# Side-chain replacements in a nanobody against DNA polymerase III subunit chi

The target is the chi subunit of DNA polymerase III, the enzyme that copies bacterial chromosomes, here from Acetobacteraceae.

Target sequence: MAAETHDRGDDGAEDSLAEKRVQVGFYHLTRTSLDEALPALLGKTLDARERAVVRCSDDAMVAHLDKVLWACRSPIWLPHGCAATGKAERQPIWLTAESDVPNQAQFLFRINGAGDDVMTSFVRVFDLFDGRDEHMVEQARVRWRAMKKAGCLMTYWKQEARGWRRAG

Starting nanobody (VHH): DVQLVESGGGLVQAGGSLRLSCAASGFTSDALYMYWGRQAPGKGREWVSGIQVDTDRTAYASSVKGRFTISRDNAKNTLYLQMNNLKPEDTALYYCARYELGSSTLAYWGQGTQVTVSS

Backbone model:
Amino acid sequence: MAAETHDRGDDGAEDSLAEKRVQVGFYHLTRTSLDEALPALLGKTLDARERAVVRCSDDAMVAHLDKVLWACRSPIWLPHGCAATGKAERQPIWLTAESDVPNQAQFLFRINGAGDDVMTSFVRVFDLFDGRDEHMVEQARVRWRAMKKAGCLMTYWKQEARGWRRAG
Amino acid sequence: DVQLVESGGGLVQAGGSLRLSCAASGFTSDALYMYWGRQAPGKGREWVSGIQVDTDRTAYASSVKGRFTISRDNAKNTLYLQMNNLKPEDTALYYCARYELGSSTLAYWGQGTQVTVSS
């Protein structure tokens, strides 16, 4: 056989394996509610000229966060949309209970573990969870282990009075 | 080359009204969001009212709700703020802002127009 041309093609593949690993941050909310913490992180996302998708557990949460982001004060009002708003491809922040990413966002905000653990299309994932609810903390720990096993670059943020402190 | 120009400010007695305008020029794409902010001397900036261009959804700070009305005229590329029942605490430099896709939370700022409400 052919012996020759086929079993040595290995060297080029190694050069292309400089893989981009998804950065996953876990945000343990202990001092403020989601309604206060999420707008601040989204504001920083827009300041970095990135787009975001916010993945919610259901349409009720989408509707709630739509109202929160419309009326937030720190930062000032955040431009965003959801299915009821339309113009999905133009939205810098897209709120959804589904897996769609119509605005081509590279930053995912995962609310209380919503959606599945498939994160490979994102550059950065923000996993926000209620740190005052022991069940939510337990579920977050399960997600943490799954993301770490999948090879994500992990950080853990614990909420302080004026911001976030890295705890892992 | 892009520009936002506010006008319509001035001195007015408490209880009076003013209408602010913000004319936009040089922009090649539609805004997603436009808003009015204000800054009193020695104080931080305060959001006043905003409008989402695609849906015409509006929102107001609680301090002005019921007294101020934001609107826009698409044909003239102009944003308005109708201010009624003005109070001395409304005294500030009023500026408009415009957000476009891919910029920070505030893409462009006008220089502002002064509103002074005497008691």

The site consists largely of loops. Target W70, I76, W77, P79 and P92 offer nonpolar surfaces, while target R49, E50, R51, D66, R73, K87 and R90 supply charges. Both chains are numbered sequentially, without an antibody numbering scheme, and residues below belong to the nanobody unless marked as the target's.

All structures and outcomes are computed predictions, and none has been confirmed by experiment. Each design is made from, and compared with, the best one so far, called the working design. At first, this is the starting nanobody.

## 1. R57V and S104N

With R57V and S104N, the design ranks lower. In CDR2, R57 forms a salt bridge with target D66 and lies against target W70, while S104 in CDR3 only grazes target L46. The variant cannot be placed reliably, but valine's lack of charge and reach is a plausible cost.

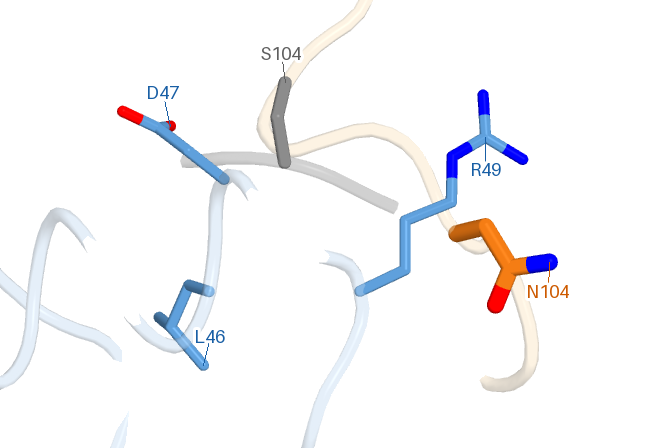
S104N is overlaid on the earlier pose near target L46, D47 and R49, with the old side chain gray, the new one orange and target residues blue. Dashes in these pictures mark polar contacts in a single prediction; some don't hold up in repeat predictions, and the text doesn't count them.

## 2. G102E and T105W

The CDR3 replacements G102E and T105W are predicted to weaken binding. G102 has no stable contact, and T105 rests on target L46. The new binding geometry is uncertain; the loop may miss glycine's flexibility or lack room for tryptophan.

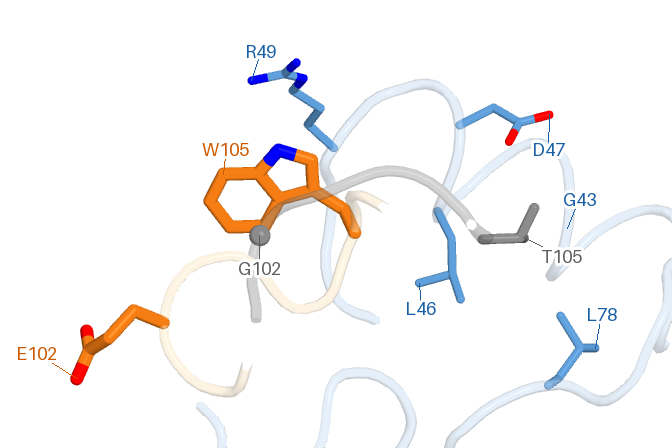
T105W and G102E are overlaid on the earlier pose near target L46, R49 and L78.

## 3. S104R, L106Y and A107L

Together, S104R, L106Y and A107L rank far higher. Where serine only brushes target L46, R104 makes a salt bridge with target E50. Y106 lies against target R49, giving that position a steady contact it lacks as leucine. Position 107 has none before or after.

Elsewhere, L32 gains target K87, Y33 gains target Q91, and the G102 backbone hydrogen-bonds to target R51. The longer CDR3 side chains probably help anchor the loop on this charged stretch, though their separate contributions are unknown. All three replacements enter the working design.

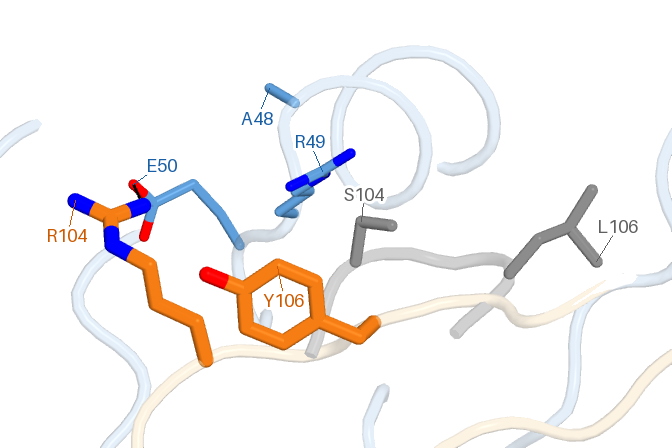
S104R and L106Y appear beside target A48, R49 and E50, with the old binder overlaid on the new pose.

## 4. Y35V, G102Y and R104W

This design, carrying Y35V, G102Y and R104W, ranks lower. V35 in CDR1 still touches target W77, but Y102 loses the backbone hydrogen bond to target R51, and W104 trades the salt bridge for contact with target P92. The nanobody shifts, and its new contacts apparently fail to repay those lost.

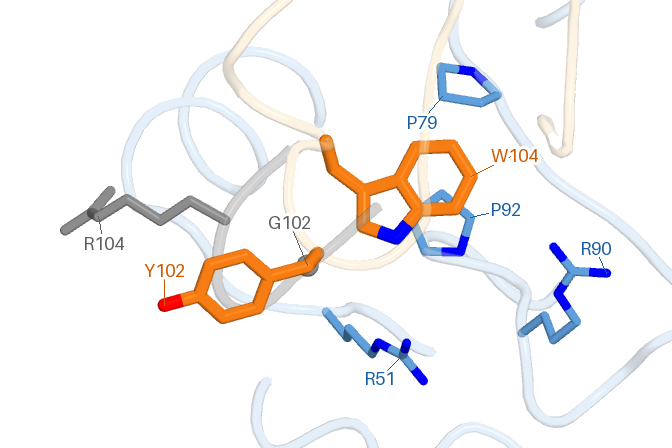
R104W and G102Y appear near target R51, P79, R90 and P92, with the old binder overlaid on the new pose.

## 5. A31W, T58L and L101Q

Weaker binding is predicted for A31W, T58L and L101Q. W31 finds no steady partner despite its size, and L58 lacks threonine's backbone hydrogen bond to target W70. Q101 keeps leucine's contact with target R90 but loses target P92 and a backbone bond to target R51. A polar amide may suit the proline ring less well than leucine does.

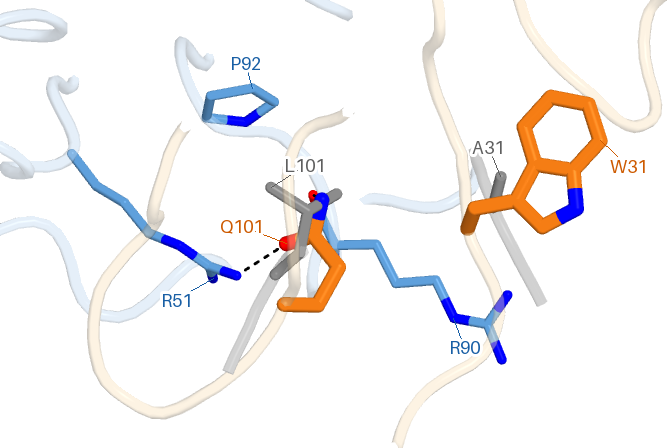
L101Q and A31W are shown with target R51, R90 and P92.

## 6. M34L, G50A and R104L

Combining M34L, G50A and R104L lowers the ranking. Position 34 has little contact either way, and A50 makes fuller contact with target W77 than glycine does. L104, however, cannot form the salt bridge with target E50 and only skims target R49. That loss, along with the G102 bond to target R51, may outweigh the added packing.

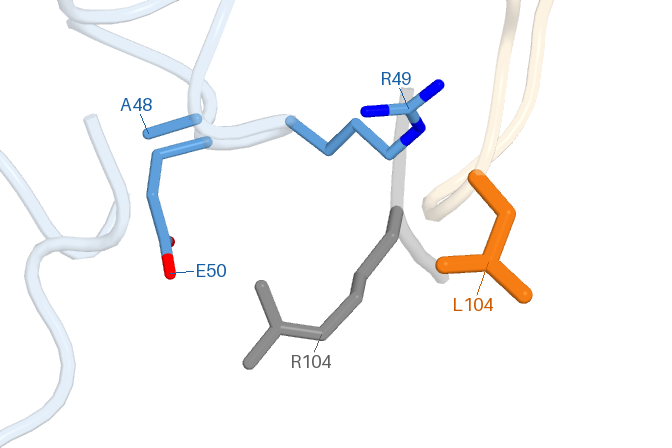
R104L is shown with target A48, R49 and E50.

## 7. Y33W and Y35F

The aromatic replacements Y33W and Y35F are predicted to weaken binding. In CDR1, Y33 nestles among target W70, W77, P79, Q91 and P92, and hydrogen-bonds to target Q91 and the backbone of target H80. Tryptophan keeps only the packing against target W70, W77 and P79. Since F35 preserves its contact with target W77, position 33 is the likelier cause.

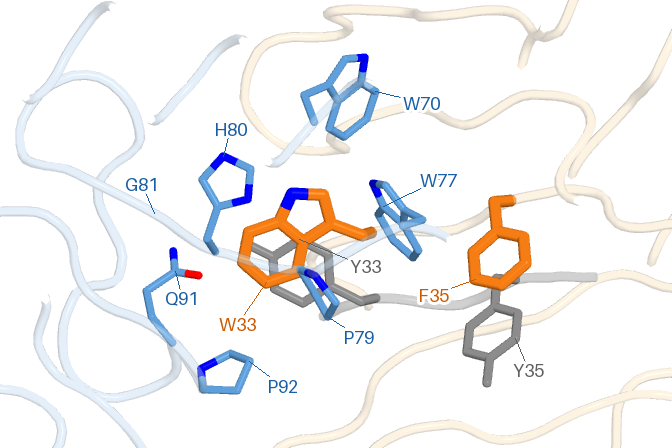
Y33W and Y35F are shown with target W70, W77, P79, H80, Q91 and P92.

## 8. Y33I, G50I and Y99V

With Y33I, G50I and Y99V, the design ranks far lower. It removes the ring and hydroxyl of Y33, as well as the Y99 ring that covers target P79, and adds bulk at position 50 beside target W77. No dependable pose emerges, but short branched side chains seem poor substitutes for these tyrosines.

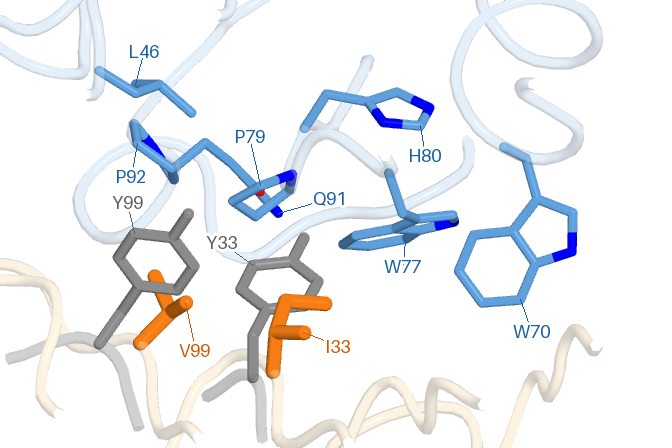
Y33I and Y99V are shown with target W77, P79, H80, Q91 and P92.

## 9. G50L and Y99F

The pair G50L and Y99F ranks lower. Where glycine scarcely reaches target W77, L50 presses against both target W70 and W77, and F99 keeps tyrosine's contact with target P79. The contacts do not explain this result: more packing need not mean a better design.

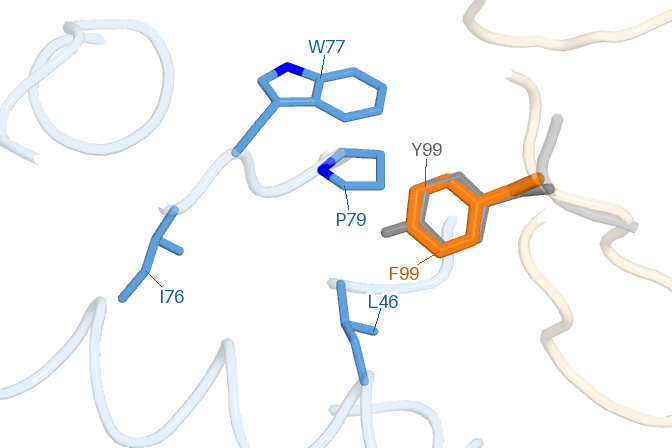
Y99F is shown with target L46, I76, W77 and P79.

## 10. D30P, Y35D and R57M

D30P, Y35D and R57M are predicted to weaken binding greatly. In the working design, the D30 backbone hydrogen-bonds to target R90, Y35 leans on target W77, and R57 pairs with target D66. The variant's placement is uncertain. Proline could distort CDR1, aspartate puts a charge beside an aromatic surface, and methionine cannot form a salt bridge.

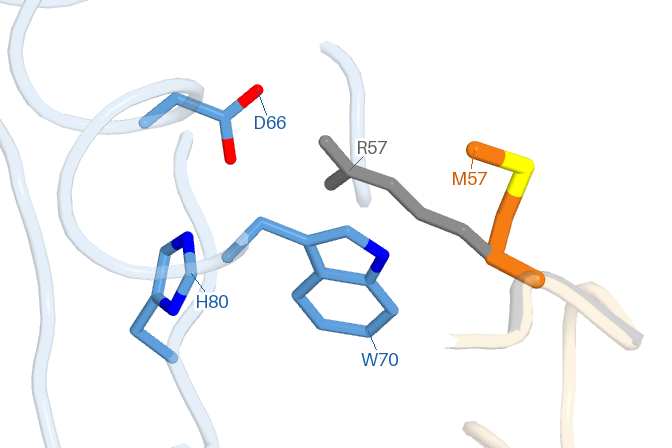
R57M is overlaid on the earlier pose near target D66, W70 and H80.

## 11. Y33D and R104S

The ranking falls sharply with Y33D and R104S. D33 holds only target W77 and P79, without tyrosine's hydrogen bonds, while S104 gives up the salt bridge with target E50. The nanobody moves and sheds contacts at D30, L32 and T58, which suggests that the replaced residues help position it.

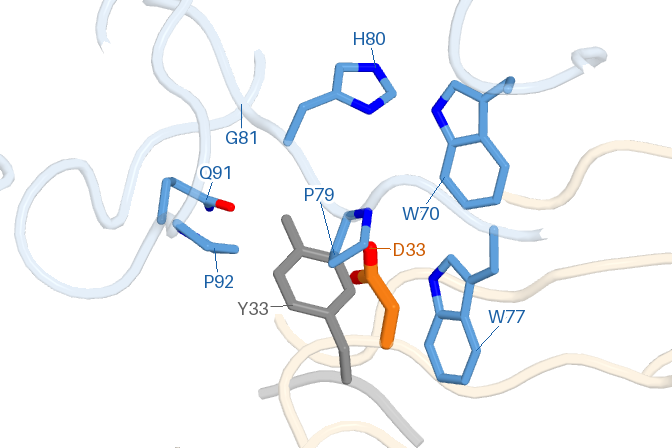
Y33D is shown with target W77, P79, H80, Q91 and P92.

## 12. Q52Y and T105V

Q52Y and T105V are predicted to strengthen binding. In CDR2, Q52 only brushes the target, whereas Y52 lies against target W70 and T85 and hydrogen-bonds to the latter's backbone. V105 keeps threonine's backbone bond to target R49 and adds packing against target R49 and R51.

Tyrosine seems to fill space that glutamine leaves open, and valine probably suits the hydrocarbon stems of the arginines. Although Y33 loses target W70, framework residues W47 and Y60 engage target R73, and the S103 backbone bonds to target R51. Both replacements join the working design.

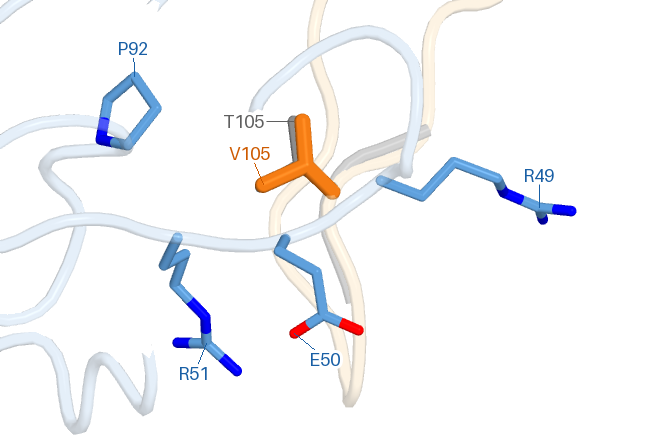
T105V is shown with target R49, E50, R51 and P92.

## 13. Y33V and Y99I

The design with Y33V and Y99I ranks far lower. Both tyrosines touch target P79, and Y33 also supplies hydrogen bonds that a valine side chain cannot make. As in design 8, no reliable pose results, this time with G50 intact, which supports a need for at least one of these tyrosines.

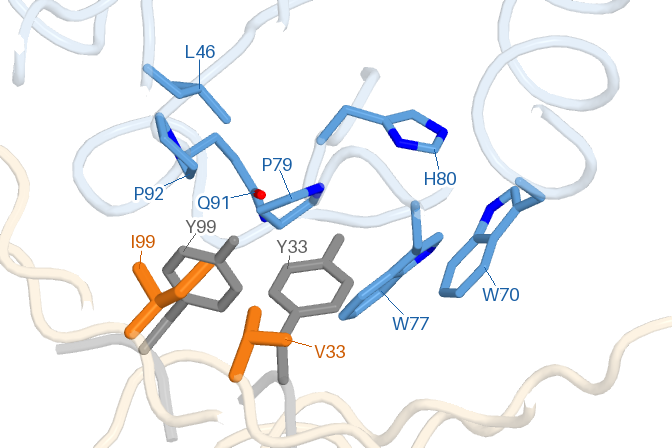
Y33V and Y99I are shown with target W77, P79, H80, Q91 and P92.

## 14. T58S and L101Q

Predicted binding weakens with T58S and L101Q. S58 loses the backbone hydrogen bond to target W70. L101 spans target R90, Q91 and P92, but glutamine retains only target R90. The pattern echoes design 5, though positions 58 and 101 change together both times, so either could be responsible.

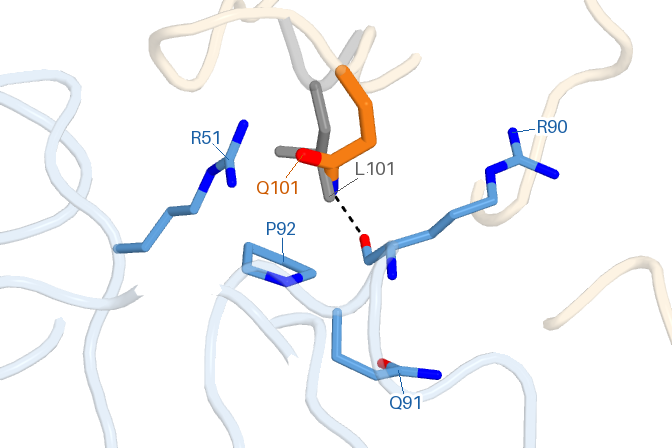
L101Q is shown with target R51, R90, Q91 and P92.

## 15. L32Y, G50I and Y99F

A much lower ranking follows L32Y, G50I and Y99F. Beforehand, L32 sits against target K87 and R90, G50 lies near target W77, and Y99 covers target P79. The new contacts cannot be read with confidence. Crowding at position 32 or 50 is possible, as is a cost from removing the Y99 hydroxyl.

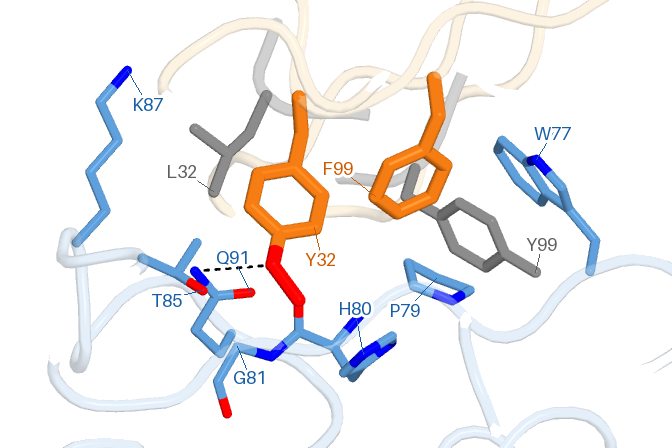
L32Y and Y99F are shown with target W77, P79, K87 and Q91.

## 16. D30Y, Y33K and S103E

D30Y, Y33K and S103E are expected to weaken binding substantially. D30 and S103 use their backbones to bond to target R90 and R51, respectively, while Y33 makes broad contact through its side chain. The variant has no trustworthy pose, but a charged lysine probably fits poorly among the target's tryptophan and proline rings.

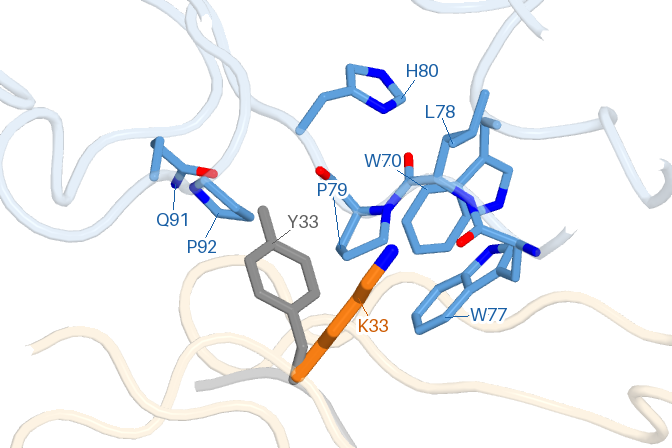
Y33K is overlaid on the earlier pose near target W77, P79, H80, Q91 and P92.

## 17. D30E, D54T and R57I

With D30E, D54T and R57I, the design ranks much lower. E30 loses the backbone bond to target R90. T54 still touches target K87 but lacks aspartate's salt bridge, and I57 leaves both target D66 and W70. The pose shifts and Y33 loses packing, suggesting that the CDR2 charge pairs help seat the nanobody.

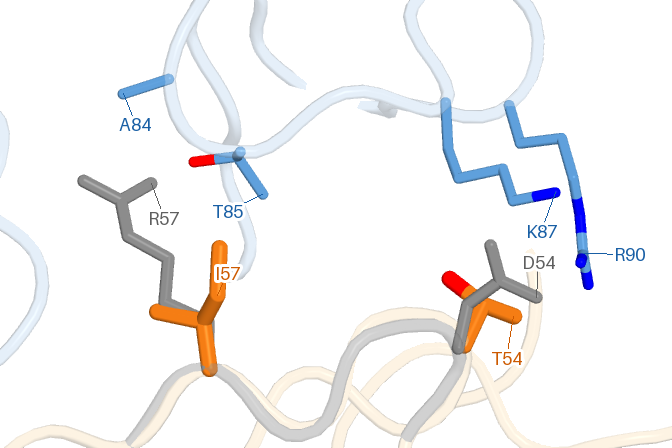
R57I and D54T appear near target T85, K87 and R90, with the old binder overlaid on the new pose.

## 18. Y35W, Y52V and Y106L

Far weaker binding is predicted for Y35W, Y52V and Y106L. W35 keeps target W77 and V52 keeps target W70, but the packing and hydrogen bond with target T85 disappear. L106 no longer holds target R49. These losses point to the tyrosines at 52 and 106, although the bulk of W35 may also matter.

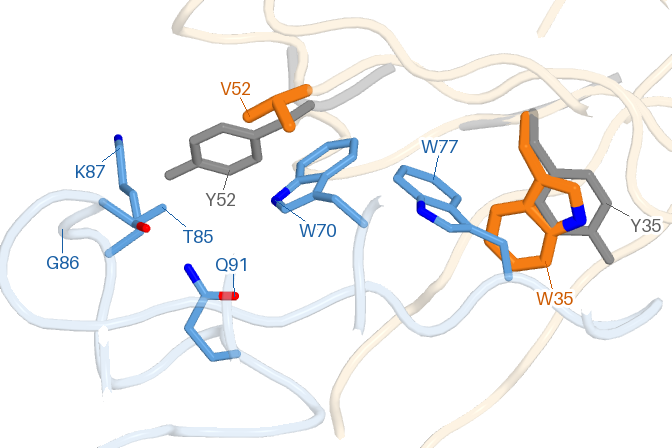
Y52V and Y35W are shown with target W70, W77 and T85.

## The final design and what the predictions favor

Design 12 is the best overall. It carries Q52Y, S104R, T105V, L106Y and A107L, and ranks far higher than the start.

Final sequence: DVQLVESGGGLVQAGGSLRLSCAASGFTSDALYMYWGRQAPGKGREWVSGIYVDTDRTAYASSVKGRFTISRDNAKNTLYLQMNNLKPEDTALYYCARYELGSRVYLYWGQGTQVTVSS

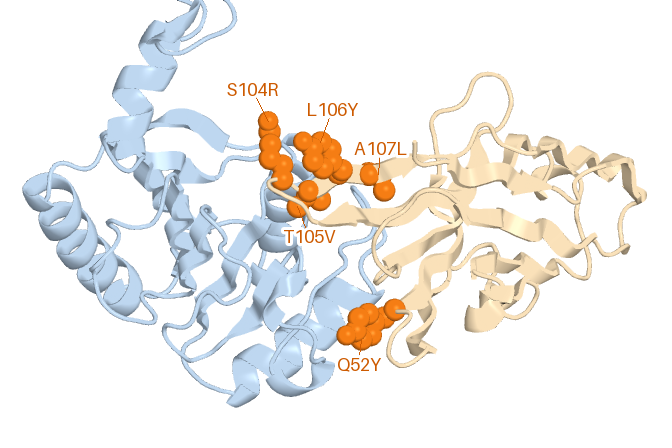
The whole final complex has the target in pale blue and the nanobody in pale orange, with side chains that differ from the start as orange spheres.

Every design changes several residues, so preferences at single positions are inferences. The predictions favor an aromatic center: Y33 for both packing and hydrogen bonds, Y35 and W47 against target W77, Y99 over target P79, and Y52 reaching target W70 and T85. Leucines at 32 and 101 add nonpolar contact around target R90.

Around this center, they favor complementary charges in CDR2, with D54 facing target K87 and R57 facing target D66. CDR3 meets target R49 and R51 through backbone hydrogen bonds, a small nonpolar V105 and an aromatic Y106. Arginine is favored at 104, though perhaps not for charge alone: in the final model it bonds to the backbone of target A48 and lies against the like-charged target R49, rather than pairing with target E50.

The predictions argue against replacing the interface tyrosines, even with other aromatics, or removing the charges at 54, 57 and 104. They also discourage enlarging G50 or G102, and making position 101 polar while replacing T58. Added bulk fares best where it brings packing together with a polar partner and leaves the existing hydrogen bonds in place.